Substitutions in an antibody Fv directed at La-related protein 1C

The starting design was an antibody Fv modelled against the HTH La-type RNA-binding domain of Arabidopsis thaliana La-related protein 1C. All structures and effects on binding were computed predictions, not measurements. Residues are numbered sequentially along each chain, without an antibody numbering scheme.

Target: HYQDPPLHMKLHKQIQYYFSDENLITDIYLRGFMNNEGFVPLRVVAGFKKVAELTDNIQQIVEALQNSPHVEVQGDFIRKRDNWQNWVLR

Starting design: VH: EVQLVQSGAEVKKPGSSVKVSCKASGGSFNGYWISWVRQAPGQGLEWMGVIFPILGYTNYAQKFQGRVTITADESTSTAYMELSSLRSEDTAVYYCARPDLDSNGGFLTYWGQGTLVTVSS VL: NFMLTQPHSVSESPGKTVTISCTRSSGSIRIGFIQWYQQRPGSAPTTVIYEDSKRLSGVPDRFSGSIDSSSNSASLTISGLKTEDEADYYCQSHDYDEKGLVFGGGTKLTVL

The predicted pose of the binder on its target:
Amino acid sequence: HYQDPPLHMKLHKQIQYYFSDENLITDIYLRGFMNNEGFVPLRVVAGFKKVAELTDNIQQIVEALQNSPHVEVQGDFIRKRDNWQNWVLR
Amino acid sequence: EVQLVQSGAEVKKPGSSVKVSCKASGGSFNGYWISWVRQAPGQGLEWMGVIFPILGYTNYAQKFQGRVTITADESTSTAYMELSSLRSEDTAVYYCARPDLDSNGGFLTYWGQGTLVTVSS
Amino acid sequence: NFMLTQPHSVSESPGKTVTISCTRSSGSIRIGFIQWYQQRPGSAPTTVIYEDSKRLSGVPDRFSGSIDSSSNSASLTISGLKTEDEADYYCQSHDYDEKGLVFGGGTKLTVL
């Protein structure tokens, strides 16, 4: 029987997409929350529709991204690992 | 210290437009969301829209979509809110507000003094 | 899009403690940050609490904010009430789908 992907895989895929080059080129809204070091609060990302539909639990988001090669989580914040400077709007 | 100084009170007729200015001083302007919030007499706070000045990115509350235009002039650190097709229920104090650098969550640390717009026939 | 509901008014005596509630109508209160603003008559609002429970610099520690997931609400608690605390208080959250801010209806605090 078919089974939907587990929650952590859905979270991993969706959040990595937000921080992909493809999305960041046009996503001024997300980039507007970046600080000078490219970090966005996790709770902002958690508020985006496609994440909020999956969970309201920040710890599940952190756990889903522990091994991501694309994003890094530091405390309550998340950023793109490589070339994050290119996306900061300051 | 960041200060937001708004233009003076205005009296308008129904069907006209108003443009309120909000000049920022004492801090960075371009890298922050600038929100416009209004308050009708005796009523609560109502969010109208926001601009991220560095790219002119705007978003408006659905209620005001089509009537409100928010702009910014980076060279003068001034944001503008224009509301068209005015009605008596648009009588309110209009505030601009900006978050602090320490908060990426979009809370409103600095508020302008408010601009009273009265719409009367 | 959701609403934030506050009691219209609360009152309490000087030196006592008051709690002002802010209930979210749909979606989790844990999504988005909760801010609290104080507005005295004739003045612009000022921030007292940001990001659920953090006090803005200069705000007395008798002001505190909290979140309760079971009631889907936030609370502003003011202990040791002073007459200068008499004001309107608004909670506010962010609607990241509509890309805007949502304010509660406001609560008039009377200190008597």

On the VH side, W33 lay against target Y29 and G32, hydrogen-bonding to the backbone of the latter. F52, I54, L55 and Y57 of CDR-H2 together covered target I28, G32 and L89. On the VL side, Y96 nestled among target Y29, F33, V44, G47 and F48, while I31 met target A46, G47 and D56. Target R43 was held by a salt bridge with VL D52, the ring of VL F33 and hydrogen bonds to the CDR-L1 backbone.

1. VH N104G combined with VL I31S/H94Y gave a far poorer predicted binder. VH N104 and VL H94 had only grazed the target, whereas serine at VL 31 removed a nonpolar side chain that had made steady contacts. The Fv could no longer be placed reliably, so no single substitution could be blamed.

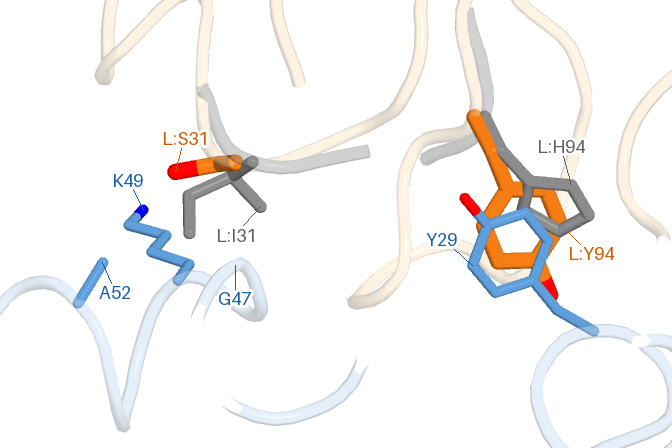
VL I31S/H94Y near target Y29, G47, K49 and A52, with the old binder laid onto the new pose, old side chains in gray, new ones in orange and target residues in blue. Dashes in these pictures mark polar contacts in a single prediction; some don't hold up in repeat predictions, and the text doesn't count them.

2. With VL I31Y alone, the Fv was predicted to bind more weakly. Tyrosine gave up target G47 and reached along the target loop, hydrogen-bonding to the backbone of D56, N57 and I58. However, the hydrogen bonds from VL S28 to target D56 and from VH W33 to target G32 disappeared. The new bonds apparently did not repay the disturbance.

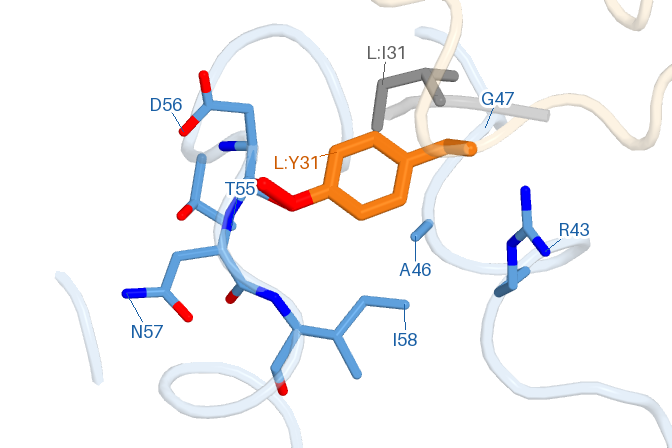
VL I31Y near target A46, G47, D56, N57 and I58.

3. VH P99G left predicted binding about the same. Neither residue made steady contact with the target from this CDR-H3 position, and the greater backbone freedom of glycine seemed to be tolerated. Like other neutral substitutions, it was not carried forward.

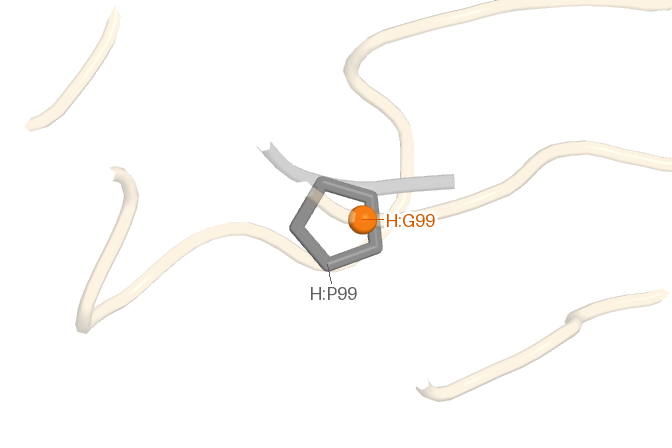
VH P99G, with no target residue close enough to be drawn.

4. VL G32W produced a poorer predicted binder. Glycine had hydrogen-bonded to target R43 through its backbone; tryptophan instead leaned on target R43 and V44, and VL F33 lost touch with target P41. The bulky ring probably upset the close fit around the arginine.

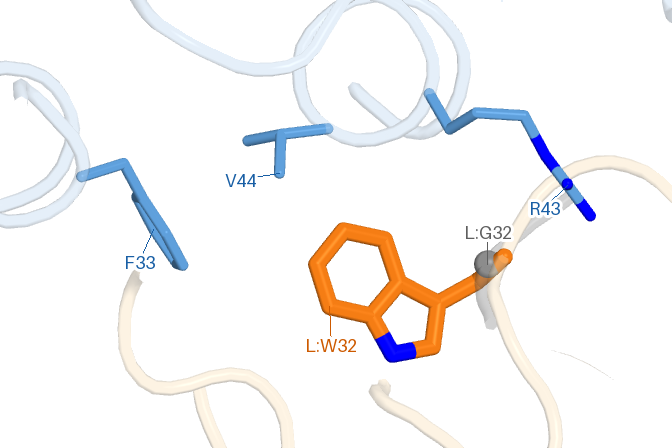
VL G32W near target F33, R43 and V44.

5. Predicted binding hardly changed with VH Y57M. Methionine rested against target I28 as tyrosine had, suggesting that this contact needed nonpolar surface more than an aromatic ring.

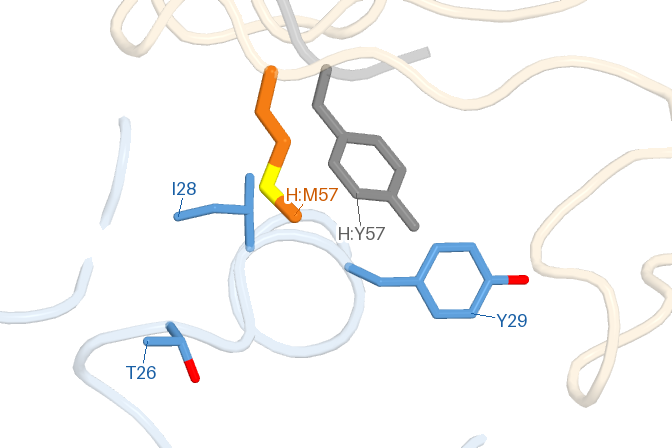
VH Y57M near target T26, I28 and Y29.

6. The design carrying VH N104I and VL I31F/Y96K was predicted to bind far more weakly. No dependable arrangement of the complex emerged. VL Y96 had occupied a largely hydrophobic site where a charged lysine would be costly to bury, which made it a plausible cause, although that substitution was not isolated.

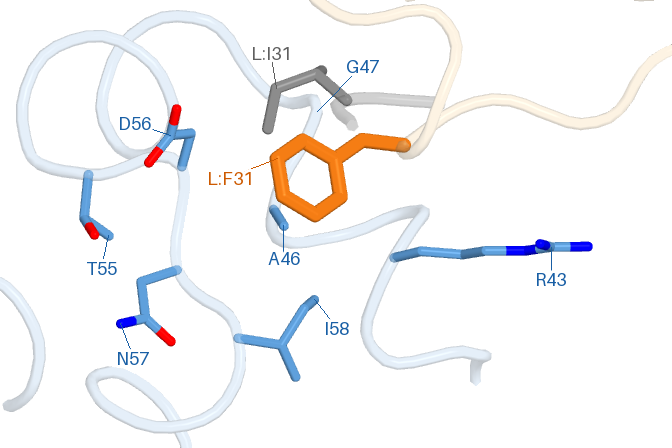
VL I31F near target R43, A46, G47 and D56.

7. On its own, VH N104G was probably a poorer predicted binder. Both asparagine and glycine only brushed target F33, P41 and V44, so the local contacts explained little. Farther away, VL R30 exchanged its backbone hydrogen bond to target R43 for a salt bridge with target D56.

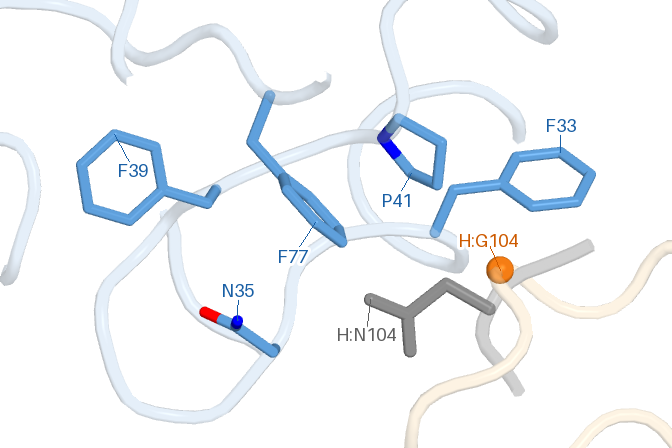
VH N104G near target F33, P41 and F77.

8. VL R30K/F33D/H94F gave a much poorer predicted binder. Its position on the target became uncertain. Aspartate removed the ring that had covered target P41 and R43, a loss that may have mattered but could not be separated from the other substitutions.

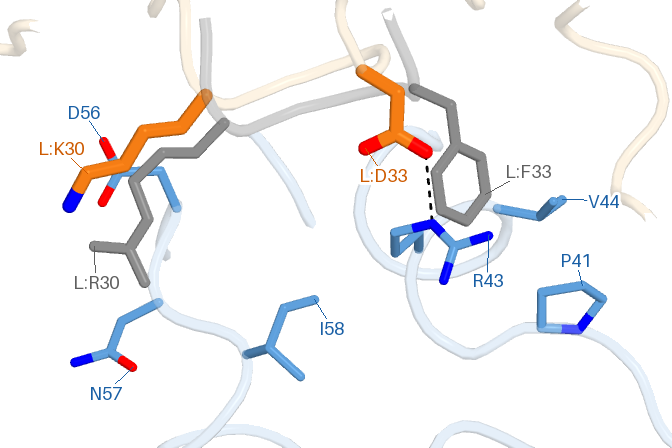
VL R30K/F33D near target P41, R43, V44 and D56.

9. VH L55M was predicted to bind more tightly, and replaced the starting Fv as the working design. Leucine had touched target I28 and L89, while methionine kept only I28. A flexible, unbranched chain may have fitted more comfortably, but the contacts did not account for the gain.

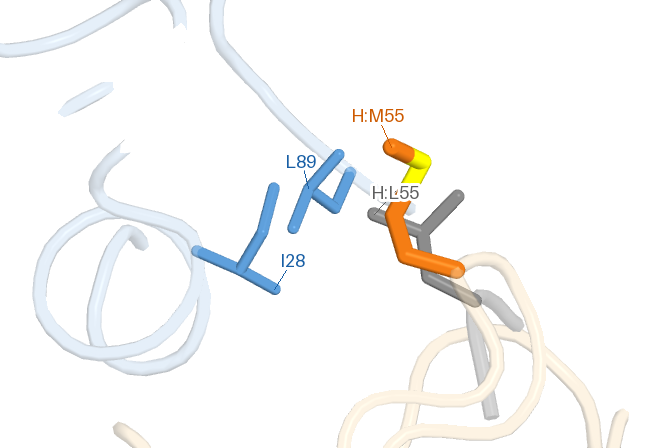
VH L55M near target I28 and L89.

10. Added to this working design, VL I31Y again made a poorer predicted binder. Tyrosine retained target G47 and D56 and hydrogen-bonded to the backbone of target A52. Across the interface, VH F52, I54 and Y57 parted from target G32, L89 and Y29, respectively. Accommodating the tyrosine may have come at the expense of CDR-H2.

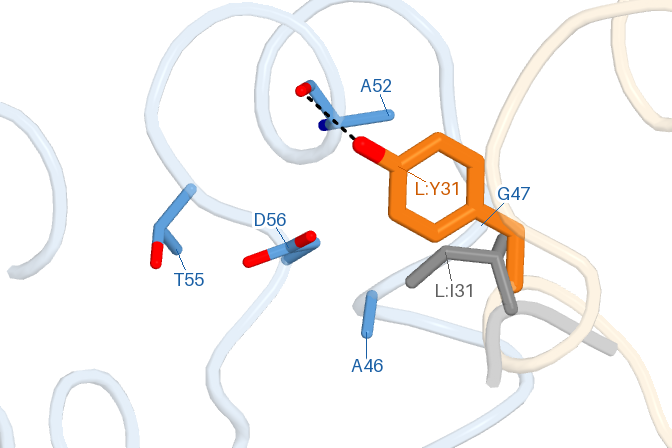
VL I31Y near target G47, A52 and D56.

11. VH N104P/T109D together with VL I31Y was predicted to bind about as tightly as the working design. Proline kept the asparagine's contact with target P41 but not F33, and VH 109 had no steady contact before or after. Tyrosine now bonded to the backbone of target T55 and D56. Since VL I31Y alone had been unfavorable, the VH pair presumably offset its cost. The combination was not retained.

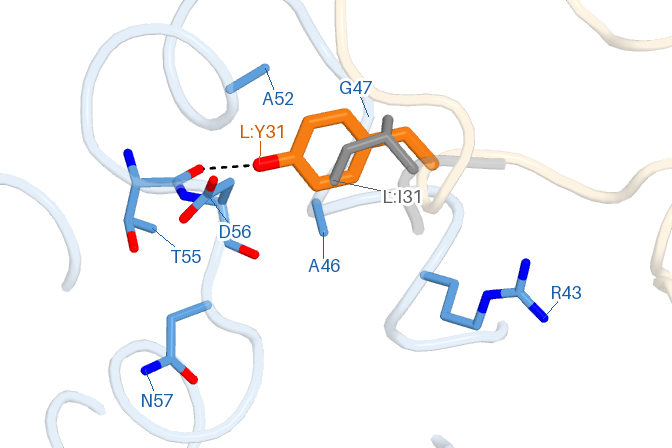
VL I31Y near target A46, G47, A52, T55 and D56.

12. VL I31F made little difference to predicted binding. Phenylalanine kept target G47 and D56 and added A46 and A52, while VL S28 lost its hold on target D56. Comparison with design 10 suggested that a ring could fit here, and that the difficulty with tyrosine lay in satisfying its hydroxyl group.

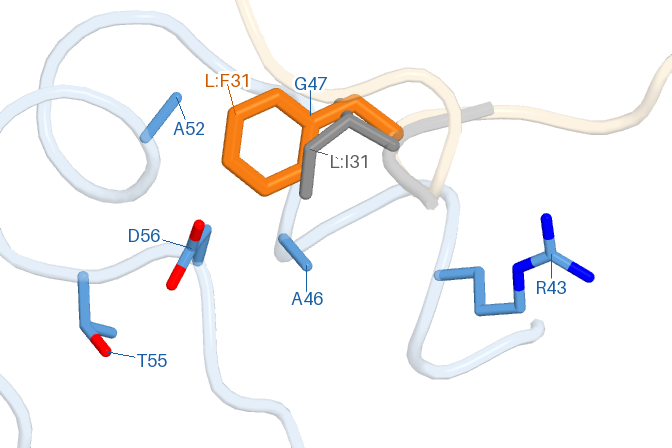
VL I31F near target A46, G47, A52 and D56.

13. With VL F33W, predicted binding was essentially unchanged. Tryptophan covered target P41 and R43 just as phenylalanine had. Either ring could evidently offer a flat face to the proline and arginine, and phenylalanine stayed.

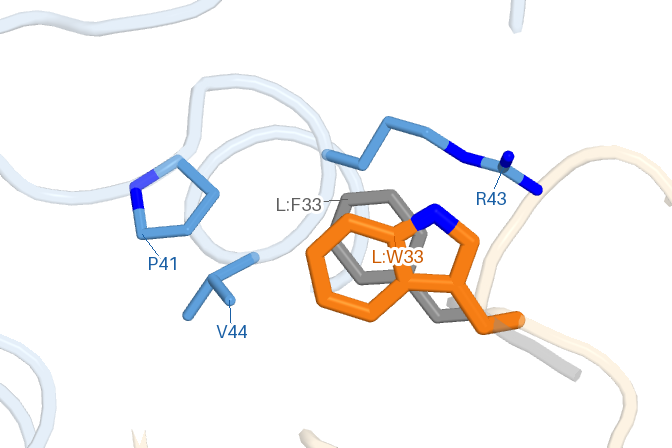
VL F33W near target P41, R43 and V44.

14. VH N104G, now alongside VH M55, gave a slightly better predicted binder and entered the working design. Asparagine had by this stage settled against target F33 and P41, whereas glycine only skimmed P41. The contacts did not explain the gain, but the contrast with design 7 suggested that the effect depended on the rest of the sequence.

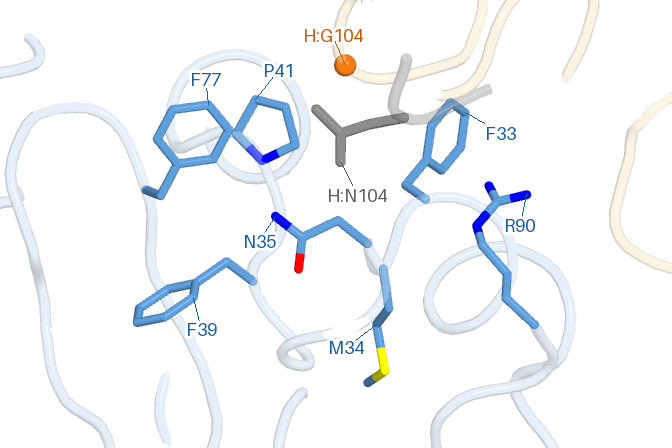
VH N104G near target F33, N35, P41 and F77.

15. VH M55K/D102E/G104P was predicted to bind slightly more tightly and became the working design. Lysine met target I28 and L89, as methionine did in the preceding design, presumably through the hydrocarbon part of its side chain. Neither acidic residue at VH 102 engaged the target steadily, and proline lightly touched target F33. Proline might have stiffened CDR-H3, but the credit could not be assigned to one substitution.

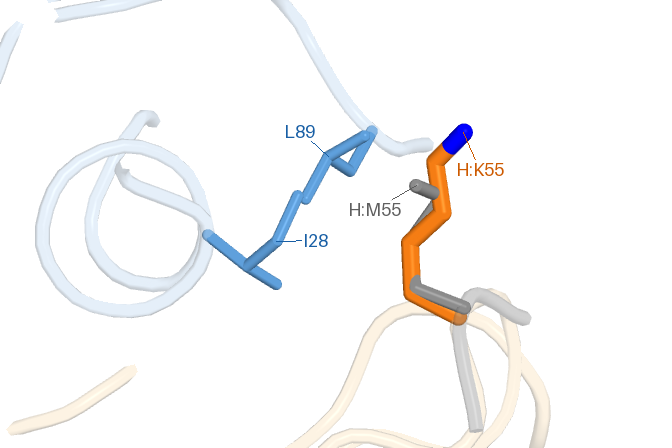
VH M55K near target I28 and L89.

16. VH G31W yielded a far poorer predicted binder and was discarded. The glycine backbone had hydrogen-bonded to target R90, whereas tryptophan lay against target L89 and R90. That arginine now bonded to the backbone of VH L101 and S103, while VH Y57 lost target Y29 and VL S28 lost target D56. Bulk at this position appeared to shift contacts across the whole interface.

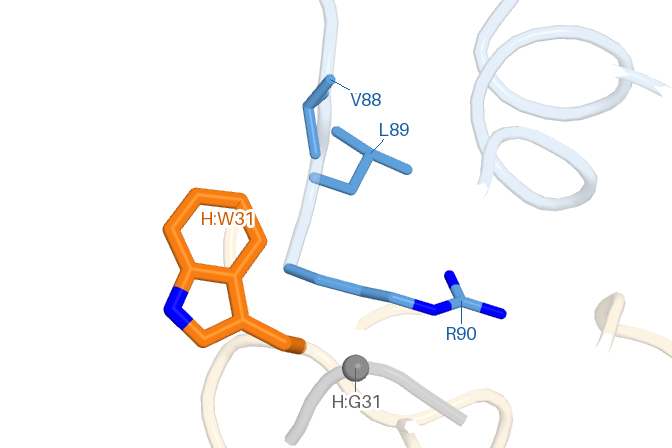
VH G31W near target V88, L89 and R90.

Design 15 was the best overall and a far better predicted binder than the start, with a confidently modelled interface. It differed from the starting Fv by VH L55K/D102E/N104P, and VL was unchanged.

Final design: VH: EVQLVQSGAEVKKPGSSVKVSCKASGGSFNGYWISWVRQAPGQGLEWMGVIFPIKGYTNYAQKFQGRVTITADESTSTAYMELSSLRSEDTAVYYCARPDLESPGGFLTYWGQGTLVTVSS VL: NFMLTQPHSVSESPGKTVTISCTRSSGSIRIGFIQWYQQRPGSAPTTVIYEDSKRLSGVPDRFSGSIDSSSNSASLTISGLKTEDEADYYCQSHDYDEKGLVFGGGTKLTVL

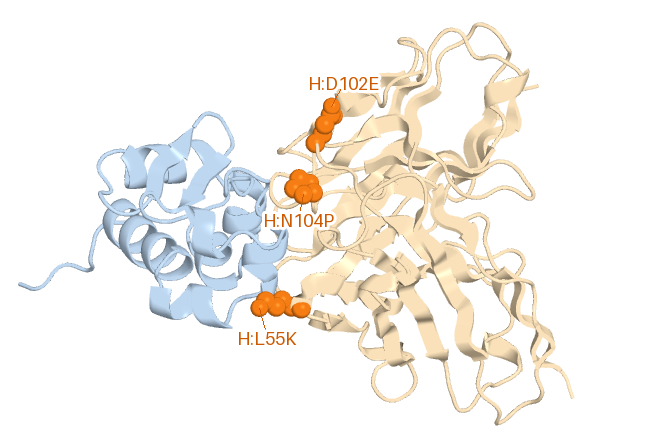
The final complex, with the target in pale blue, the binder in pale orange and the side chains of VH L55K/D102E/N104P as orange spheres.

The predictions favored a binder that kept aromatic side chains, VL Y96 and VH W33, on the surface around target Y29 and F33. They also favored surrounding target R43 with an acid at VL 52, an aromatic ring at VL 33 and the CDR-L1 backbone. Target I28 and L89 were best covered by nonpolar surface from CDR-H2, with a long, unbranched side chain at VH 55. Isoleucine or phenylalanine suited VL 31, and the benefit of glycine or proline at VH 104 appeared small at most and dependent on context.

The predictions argued against tryptophan in place of the glycines at VH 31 and VL 32, and against tyrosine alone at VL 31. Charged residues at VL 33 and VL 96 also looked risky, although they were tried only in combinations. New contacts at one position were no guarantee of tighter predicted binding, since they often came with losses elsewhere.